A binder for this site has to satisfy two kinds of chemistry side by side. Loops rich in glycine and threonine offer backbone and hydroxyl groups that shed water at a cost unless they find new hydrogen-bond partners, while the neighbouring surface offers valine and leucine side chains, with an arginine nearby. The target is the galactitol-specific phosphotransferase enzyme IIB component from the Terrabacteria group. Every structure and outcome described here is computed, and none rests on a binding measurement.

The target sequence is: MVSKKVLVCCGTGIATSVQVANKLQRLLKDRGINATMKECKAVEVPAQTAAFKPDAIVSTTVVKSPAEGIKVYRGVAFLTGVGADKLADEIAADLKG

The starting design, a 63-residue minibinder, is: SNEEEEKRLLRYLHNVVERAERTGDAREGRRIAEDVARKTKSKFVRDVALHLADYLKGLAEAG

The predicted pose of the binder on its target:
């Protein structure tokens, strides 16, 4: 079990961030990753990246990577349920390095 | 059933977003998502549709 930190951003509402975070955390756990999740709004991403130091950012809104080496994944799949397993496979593989 | 209807609408919305991302043209996708939000009886689908409409608005403006 590998421990990682994931920042989730869903733009206007924290409730959608929580739904995405919960689904993603479960999918990553199934893939051997114990993820600490934090949710934020898009405008908070630079500050939260500095403070929380996530290993990955998952966003369902338009967000540019706030720092070199931190990949931003488009997380619409975790909101709609379409292709969520495939995206989780990709994120987990990248997190495991 | 209502669950099957929700799954169909969520898949439809997902495909609308993917098309907008692929083509760079989010205006039609936003309009479609807003229409789904107005018409659906599902609170969950409405919340998702409104969120995706806002995402598509941001996508069009970020270009």
């Amino acid at each position: 079990m590998v421990s990682k930190k994931v920042l989730v951003c869903c733009g206007t509402g924290i409730a959608t961030s929580v739904q995405v975070a919960n689904k993603l955390q479960r999918l990553l756990k199934d893939r051997g990753i114990n993820a600490t999740m934090k949710e934020c709004k898009a405008v908070e991403v630079p500050a939260q990246t500095a403070a929380f130091k996530p290993d990955a950012i998952v966003s369902t809104t338009v967000v540019k990577s706030p720092a070199e080496g931190i990949k931003v994944y488009r997380g619409v799949a975790f909101l709609t349920g379409v292709g969520a397993d495939k995206l989780a496979d990709e994120i987990a593989a990248d997190l495991k390095g | 059933s209502n669950e099957e209807e929700e799954k169909r609408l969520l898949r439809y919305l997902h495909n609308v977003v993917e098309r907008a991302e692929r083509t760079g043209d989010a205006r039609e996708g936003r309009r479609i998502a807003e229409d789904v939000a107005r018409k659906t009886k599902s609170k969950f689908v409405r919340d998702v549709a409104l969120h995706l409409a806002d995402y598509l608005k941001g996508l069009a403006e970020a270009g």

The binder meets the target with two helices. From helix 1, Leu10, Arg11, His14 and Val17 cover the target's Val76, Ala77, Thr80 and Val82, and Glu21 forms a salt bridge with the target's Arg74. From helix 3, His51, Leu52, Asp54, Tyr55 and Leu59 reach the target's Cys10, Thr12, Thr60 to Val62, Val76 and Leu79. Each step edits the running best and is compared with it.

The first step combines E21N, L52T and G58R, and the result is far inferior by the score. No reliable bound arrangement emerges. Binder Asn21 lacks the charge that paired with target Arg74, Thr52 offers less nonpolar surface than the leucine that lay against target Val76, and Arg58 adds bulk near target Val62. Any of these could be responsible, and none is kept.

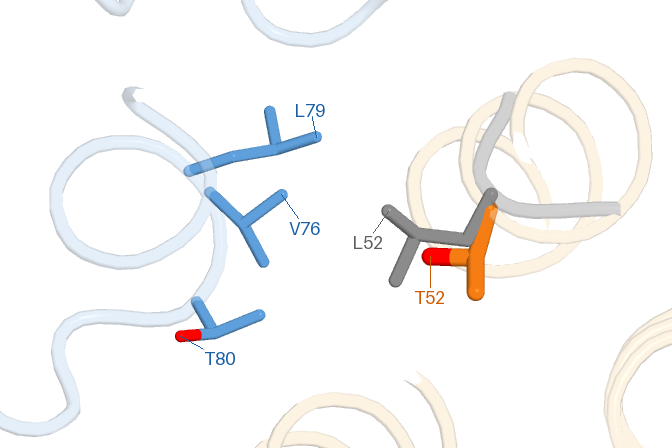
L52T, with the variant overlaid on the earlier design's pose, near target Val76, Leu79 and Thr80; old side chains are gray, new ones orange and target residues blue. The close-ups each come from a single predicted structure, whose polar contacts are dashed; the text follows the consensus of the predictions, so the two can differ.

Next comes D54E, which leaves the score essentially level. The binder's Asp54 rests against target Thr12, whereas the longer glutamate finds no lasting partner. That contact appears to be worth little, and the aspartate stays.

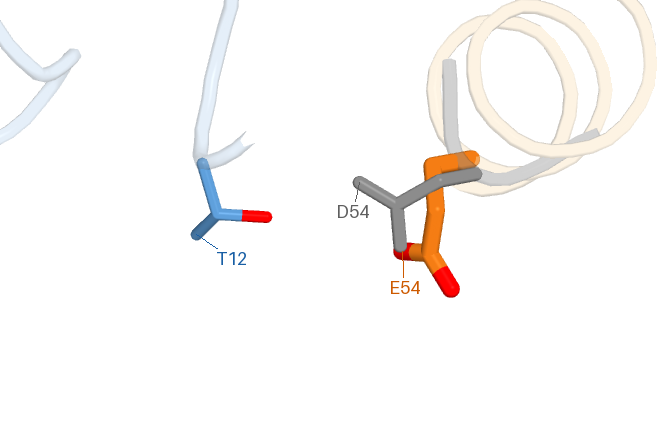
D54E beside target Thr12.

Together, L10N, E21F and D54I are expected to hurt badly. The model cannot place this variant with confidence. A polar asparagine replaces the binder leucine lying on target Thr80, phenylalanine removes the salt bridge to target Arg74, and a branched nonpolar residue replaces the aspartate beside target Thr12. Both variants that give up Glu21 fare poorly, but neither isolates its role.

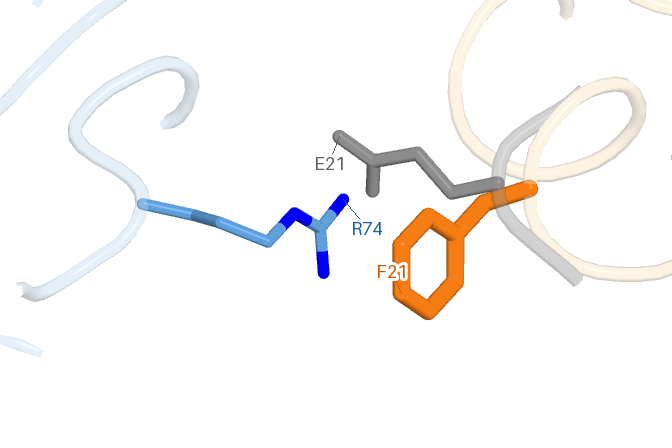
E21F beside target Arg74.

The single edit H51E proves far superior by the score. The binder's histidine sat against target Cys10, Thr60 and Leu79 and hydrogen-bonded to Thr60, including its backbone. Glutamate keeps that packing and a bond to Thr60, and adds hydrogen bonds to the backbone of target Gly11 and Thr12 and to the Thr12 side chain. Binder Asp54 also gains a bond to target Thr61.

The likely explanation is that this loop presents a cluster of hydrogen-bond donors. A carboxylate can accept several bonds at once, so it suits a cradle of backbone amides and hydroxyls better than a histidine ring does. The Glu51 design becomes the running best.

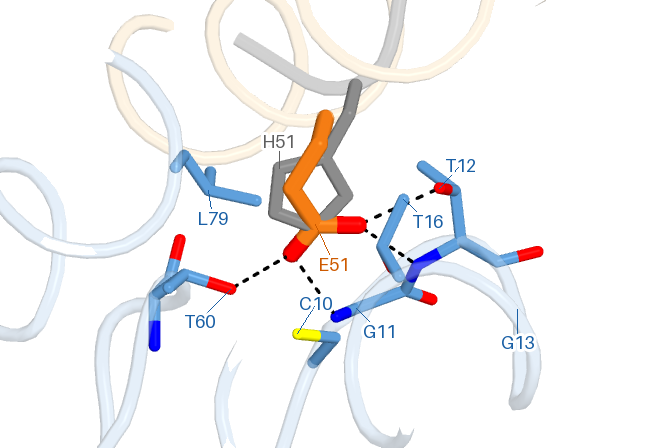
H51E among target Cys10, Gly11, Thr12, Gly13, Thr16, Thr60 and Leu79.

With E51L, the following step is expected to hurt a great deal. Leucine occupies the same pocket, touching target Cys10, Thr16, Thr60 and Leu79, but its side chain makes no hydrogen bonds. Binder Leu52 also loses its contact with target Leu79, and Asp54 lets go of target Thr12 and Thr61. Filling the space is apparently not enough when the loop's donors go unanswered, so Glu51 is retained.

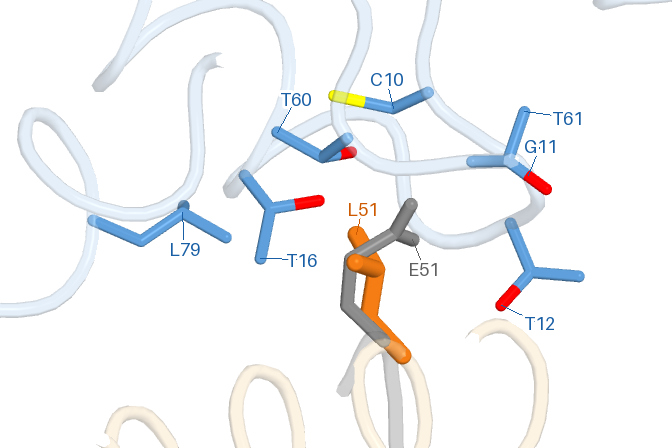
E51L with target Cys10, Gly11, Thr12, Thr16, Thr60, Thr61 and Leu79.

A step joining V17I, E51K and L52R comes out far inferior by the score. It yields no trustworthy complex to inspect. In the binder, Ile17 enlarges a residue lying on target Val76, Lys51 reverses the charge at the loop, and Arg52 brings a charge to the nonpolar patch of target Val76 and Leu79. The two charges are plausible culprits, though the edits cannot be separated.

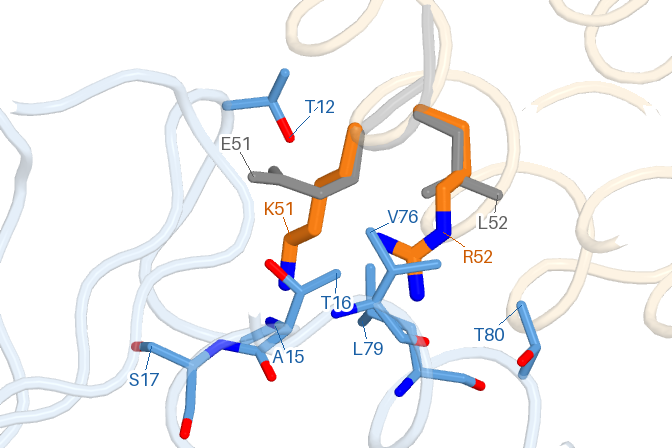
E51K and L52R, with the variant overlaid on the earlier design's pose, near target Thr12, Thr16, Val76 and Leu79.

On its own, H14Q is expected to hurt. Like the histidine it replaces, binder Gln14 hydrogen-bonds to target Thr80 and lies against Thr80 and Val82, and binder Asp47 even picks up a contact with target Ile14. The contacts therefore do not explain the loss. A flat, rigid ring may simply fit this surface better than a flexible amide, and His14 remains.

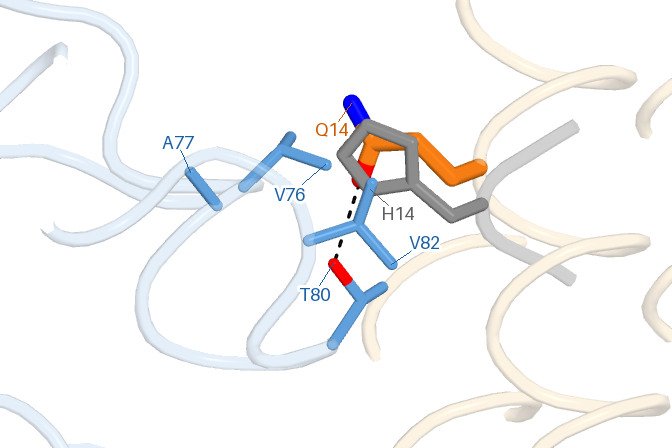
H14Q near target Val76, Ala77, Thr80 and Val82.

The helix 1 edits L10R, R11K and E18Q give a design that is inferior by the score. Binder Arg10 still touches target Thr80 and adds a hydrogen bond to its backbone, Lys11 settles on target Val82 where arginine only grazed it, and Gln18 loses a faint contact with target Arg74. The apparent gains do not account for the result. Exposed hydrogen bonds compete with water and may not repay the loss of a leucine or an acid, but no one edit can be blamed.

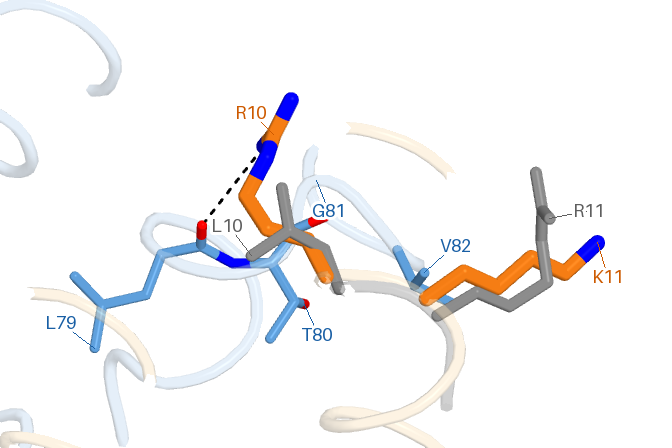
L10R and R11K near target Leu79, Thr80, Gly81 and Val82.

Applying L50A, E51K and G58F is expected to hurt severely. Binder Lys51 keeps a hydrogen bond to target Thr12 and touches Thr16 and Leu79, but the bonds to the loop backbone and Thr60 disappear. Binder Leu52 parts from target Leu79, and Asp54 loses its bond to target Thr61. Ala50 and Phe58 alter only marginal contacts, so suspicion falls mainly on the lysine, whose ammonium group cannot accept hydrogen bonds.

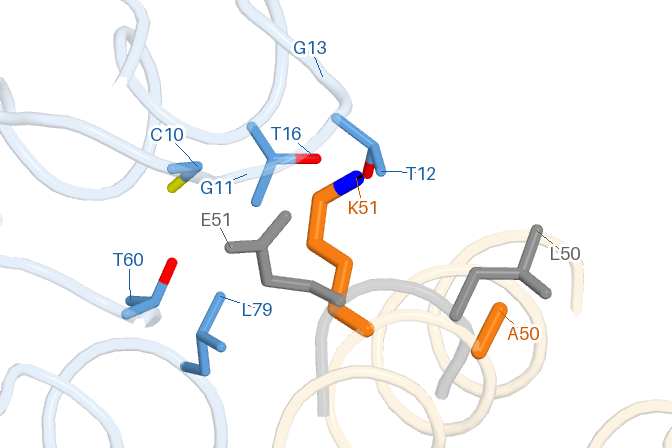
E51K and L50A near target Cys10, Gly11, Thr12, Thr16, Thr60 and Leu79.

L50Y makes no appreciable difference to the score. Leucine and tyrosine alike only brush target Thr12, so the larger ring seems to have nothing to engage. The binder keeps Leu50.

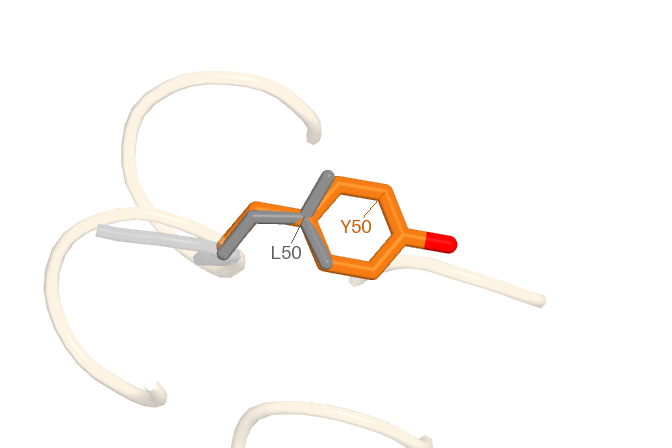
L50Y, with no target residue near enough to be drawn.

The step D54H is also expected to be neutral. Histidine lies against target Gly11 and Thr12 as the binder's aspartate does, but lacks the hydrogen bond to target Thr61. That bond is probably a minor contributor, which suggests that the earlier gain from Glu51 came chiefly from the glutamate's own bonds. The running best is unchanged.

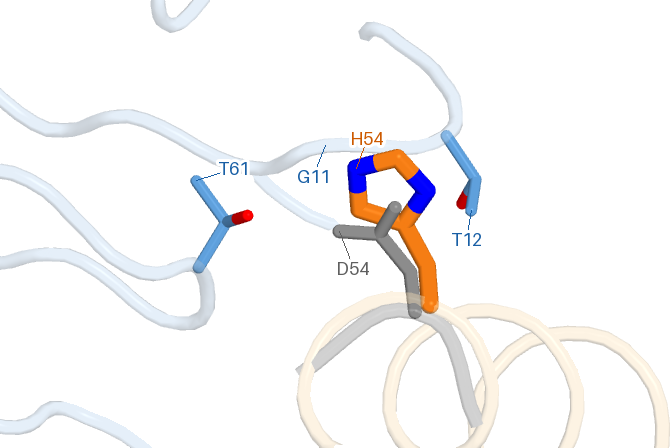
D54H beside target Gly11, Thr12 and Thr61.

The combination of E28R, F44M and A62M is superior by the score. The binder's Met62, near the end of helix 3, reaches the target's Val62, with which alanine had no steady contact. Binder Met44 gives up the phenylalanine's contact with target Gln19, and position 28, in helix 2, has no lasting target contact either way. Extra nonpolar cover for the target valine is an attractive explanation, but no variant tests it alone. All three edits enter the running best.

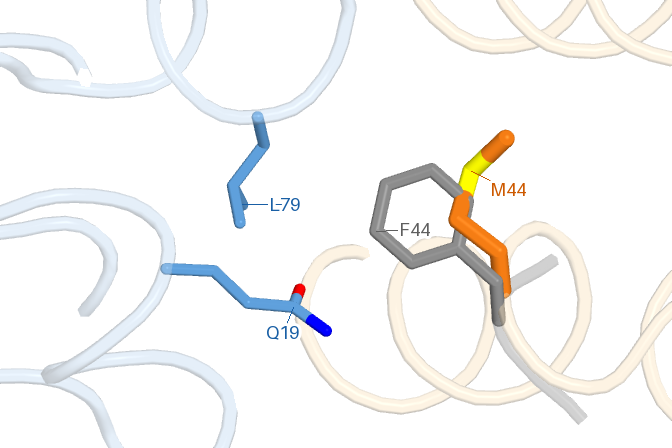
F44M near target Gln19 and Leu79.

On this background, N2P, E6R and D54H together leave the score about where it was. Binder positions 2 and 6 stay clear of the target, and His54 reproduces the aspartate's packing on target Gly11 and Thr12 and its bond to Thr61. Binder His14 gains a contact with target Ala77 to no evident benefit, and the edits are dropped.

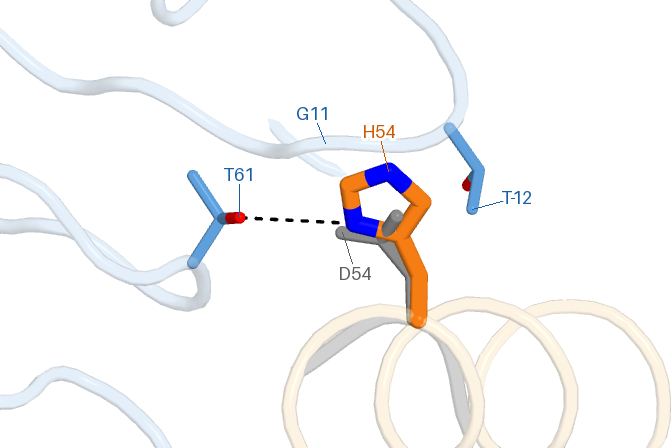
D54H with target Gly11, Thr12 and Thr61.

Made alone on the same running best, D54H is again expected neither to help nor to hurt. The contacts with target Gly11 and Thr12 and the bond to Thr61 all persist. Binder position 54 thus seems not to need a negative charge, although Asp54 stays.

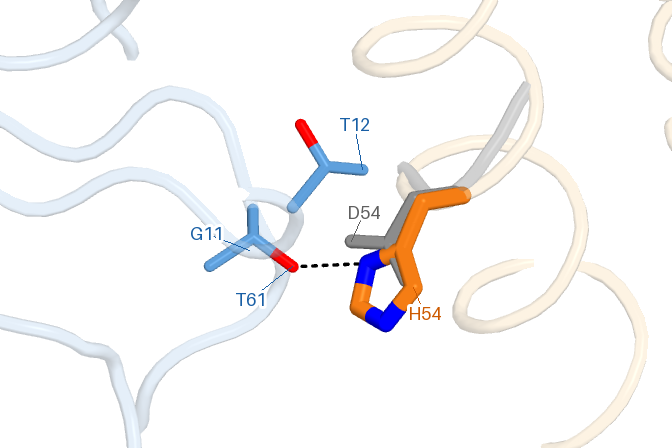
D54H as a single edit, next to target Gly11, Thr12 and Thr61.

With E18V, the score is practically unmoved. Glutamate and valine both sit at the fringe of target Arg74, which suggests that this acid adds little while binder Glu21 supplies the salt bridge. The edit is not adopted.

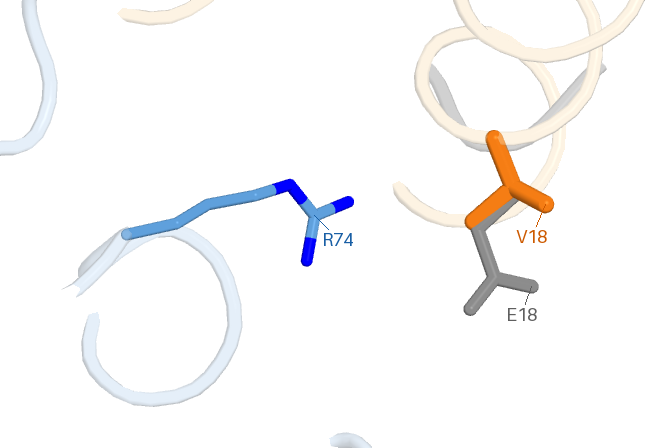
E18V near target Arg74.

The step that brings together H14Q, D47L and L52S is far inferior by the score. Binder Gln14 loses its hold on target Thr80, Leu47 settles on target Thr16, and Ser52 exchanges the leucine's packing on target Val76 and Leu79 for a hydrogen bond to Arg74. The wider interface shifts as well: binder Val17 leaves target Val76 and joins Tyr55 against Arg74, binder Val48 meets target Thr80, and the Glu21 salt bridge breaks. H14Q is already unfavorable alone, and losing Leu52 may further unseat the helices, but the shares are unknown.

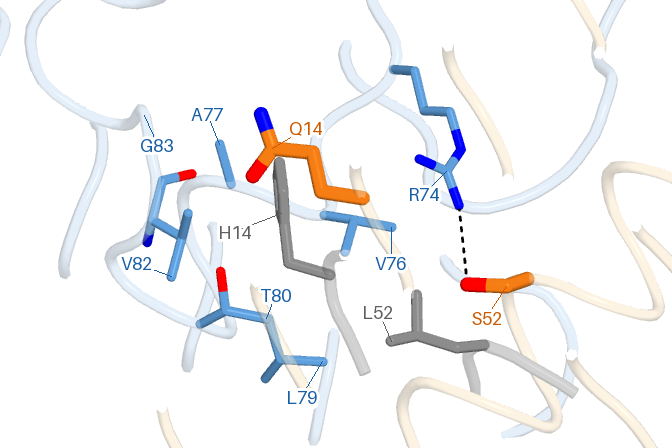
H14Q and L52S near target Arg74, Val76, Ala77, Leu79, Thr80 and Val82.

The best design overall carries E28R, F44M, H51E and A62M. It is far superior to the start by the score, and its interface is predicted with confidence.

Its sequence is: SNEEEEKRLLRYLHNVVERAERTGDARRGRRIAEDVARKTKSKMVRDVALELADYLKGLAEMG

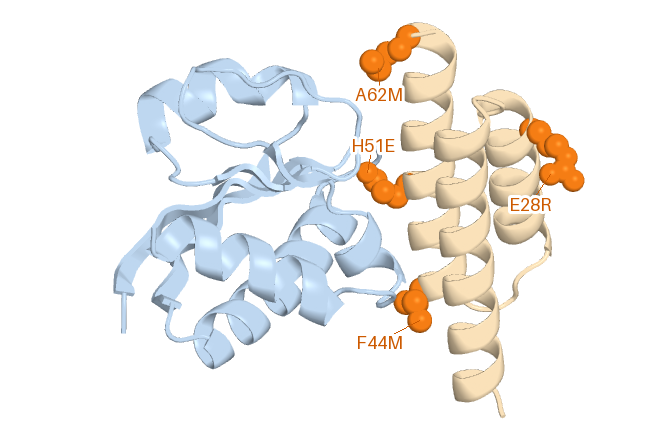
The final complex, with the target pale blue, the binder pale orange and side chains that differ from the start as orange spheres.

Above all, the predictions favor a glutamate at binder position 51, which in the final model hydrogen-bonds to the backbone of target Gly11 and Thr12 and to Thr12, Thr16 and Thr60. Histidine and leucine do much worse there, as do both variants containing lysine. The predictions also prefer histidine to glutamine at binder position 14, against target Thr80 and Val82.

Around these, the favored design keeps largely nonpolar packing: binder Leu10 on target Thr80, Val17, Val48 and Leu52 over target Val76 and Leu79, and Tyr55, Leu59 and Met62 around target Val62. Binder Glu21 pairs with target Arg74. Polar replacements for Leu10 or Leu52 and loss of Glu21 look best avoided, though that evidence comes only from combined edits. Binder positions 18, 50 and 54 tolerate the single edits tried, with no predicted gain.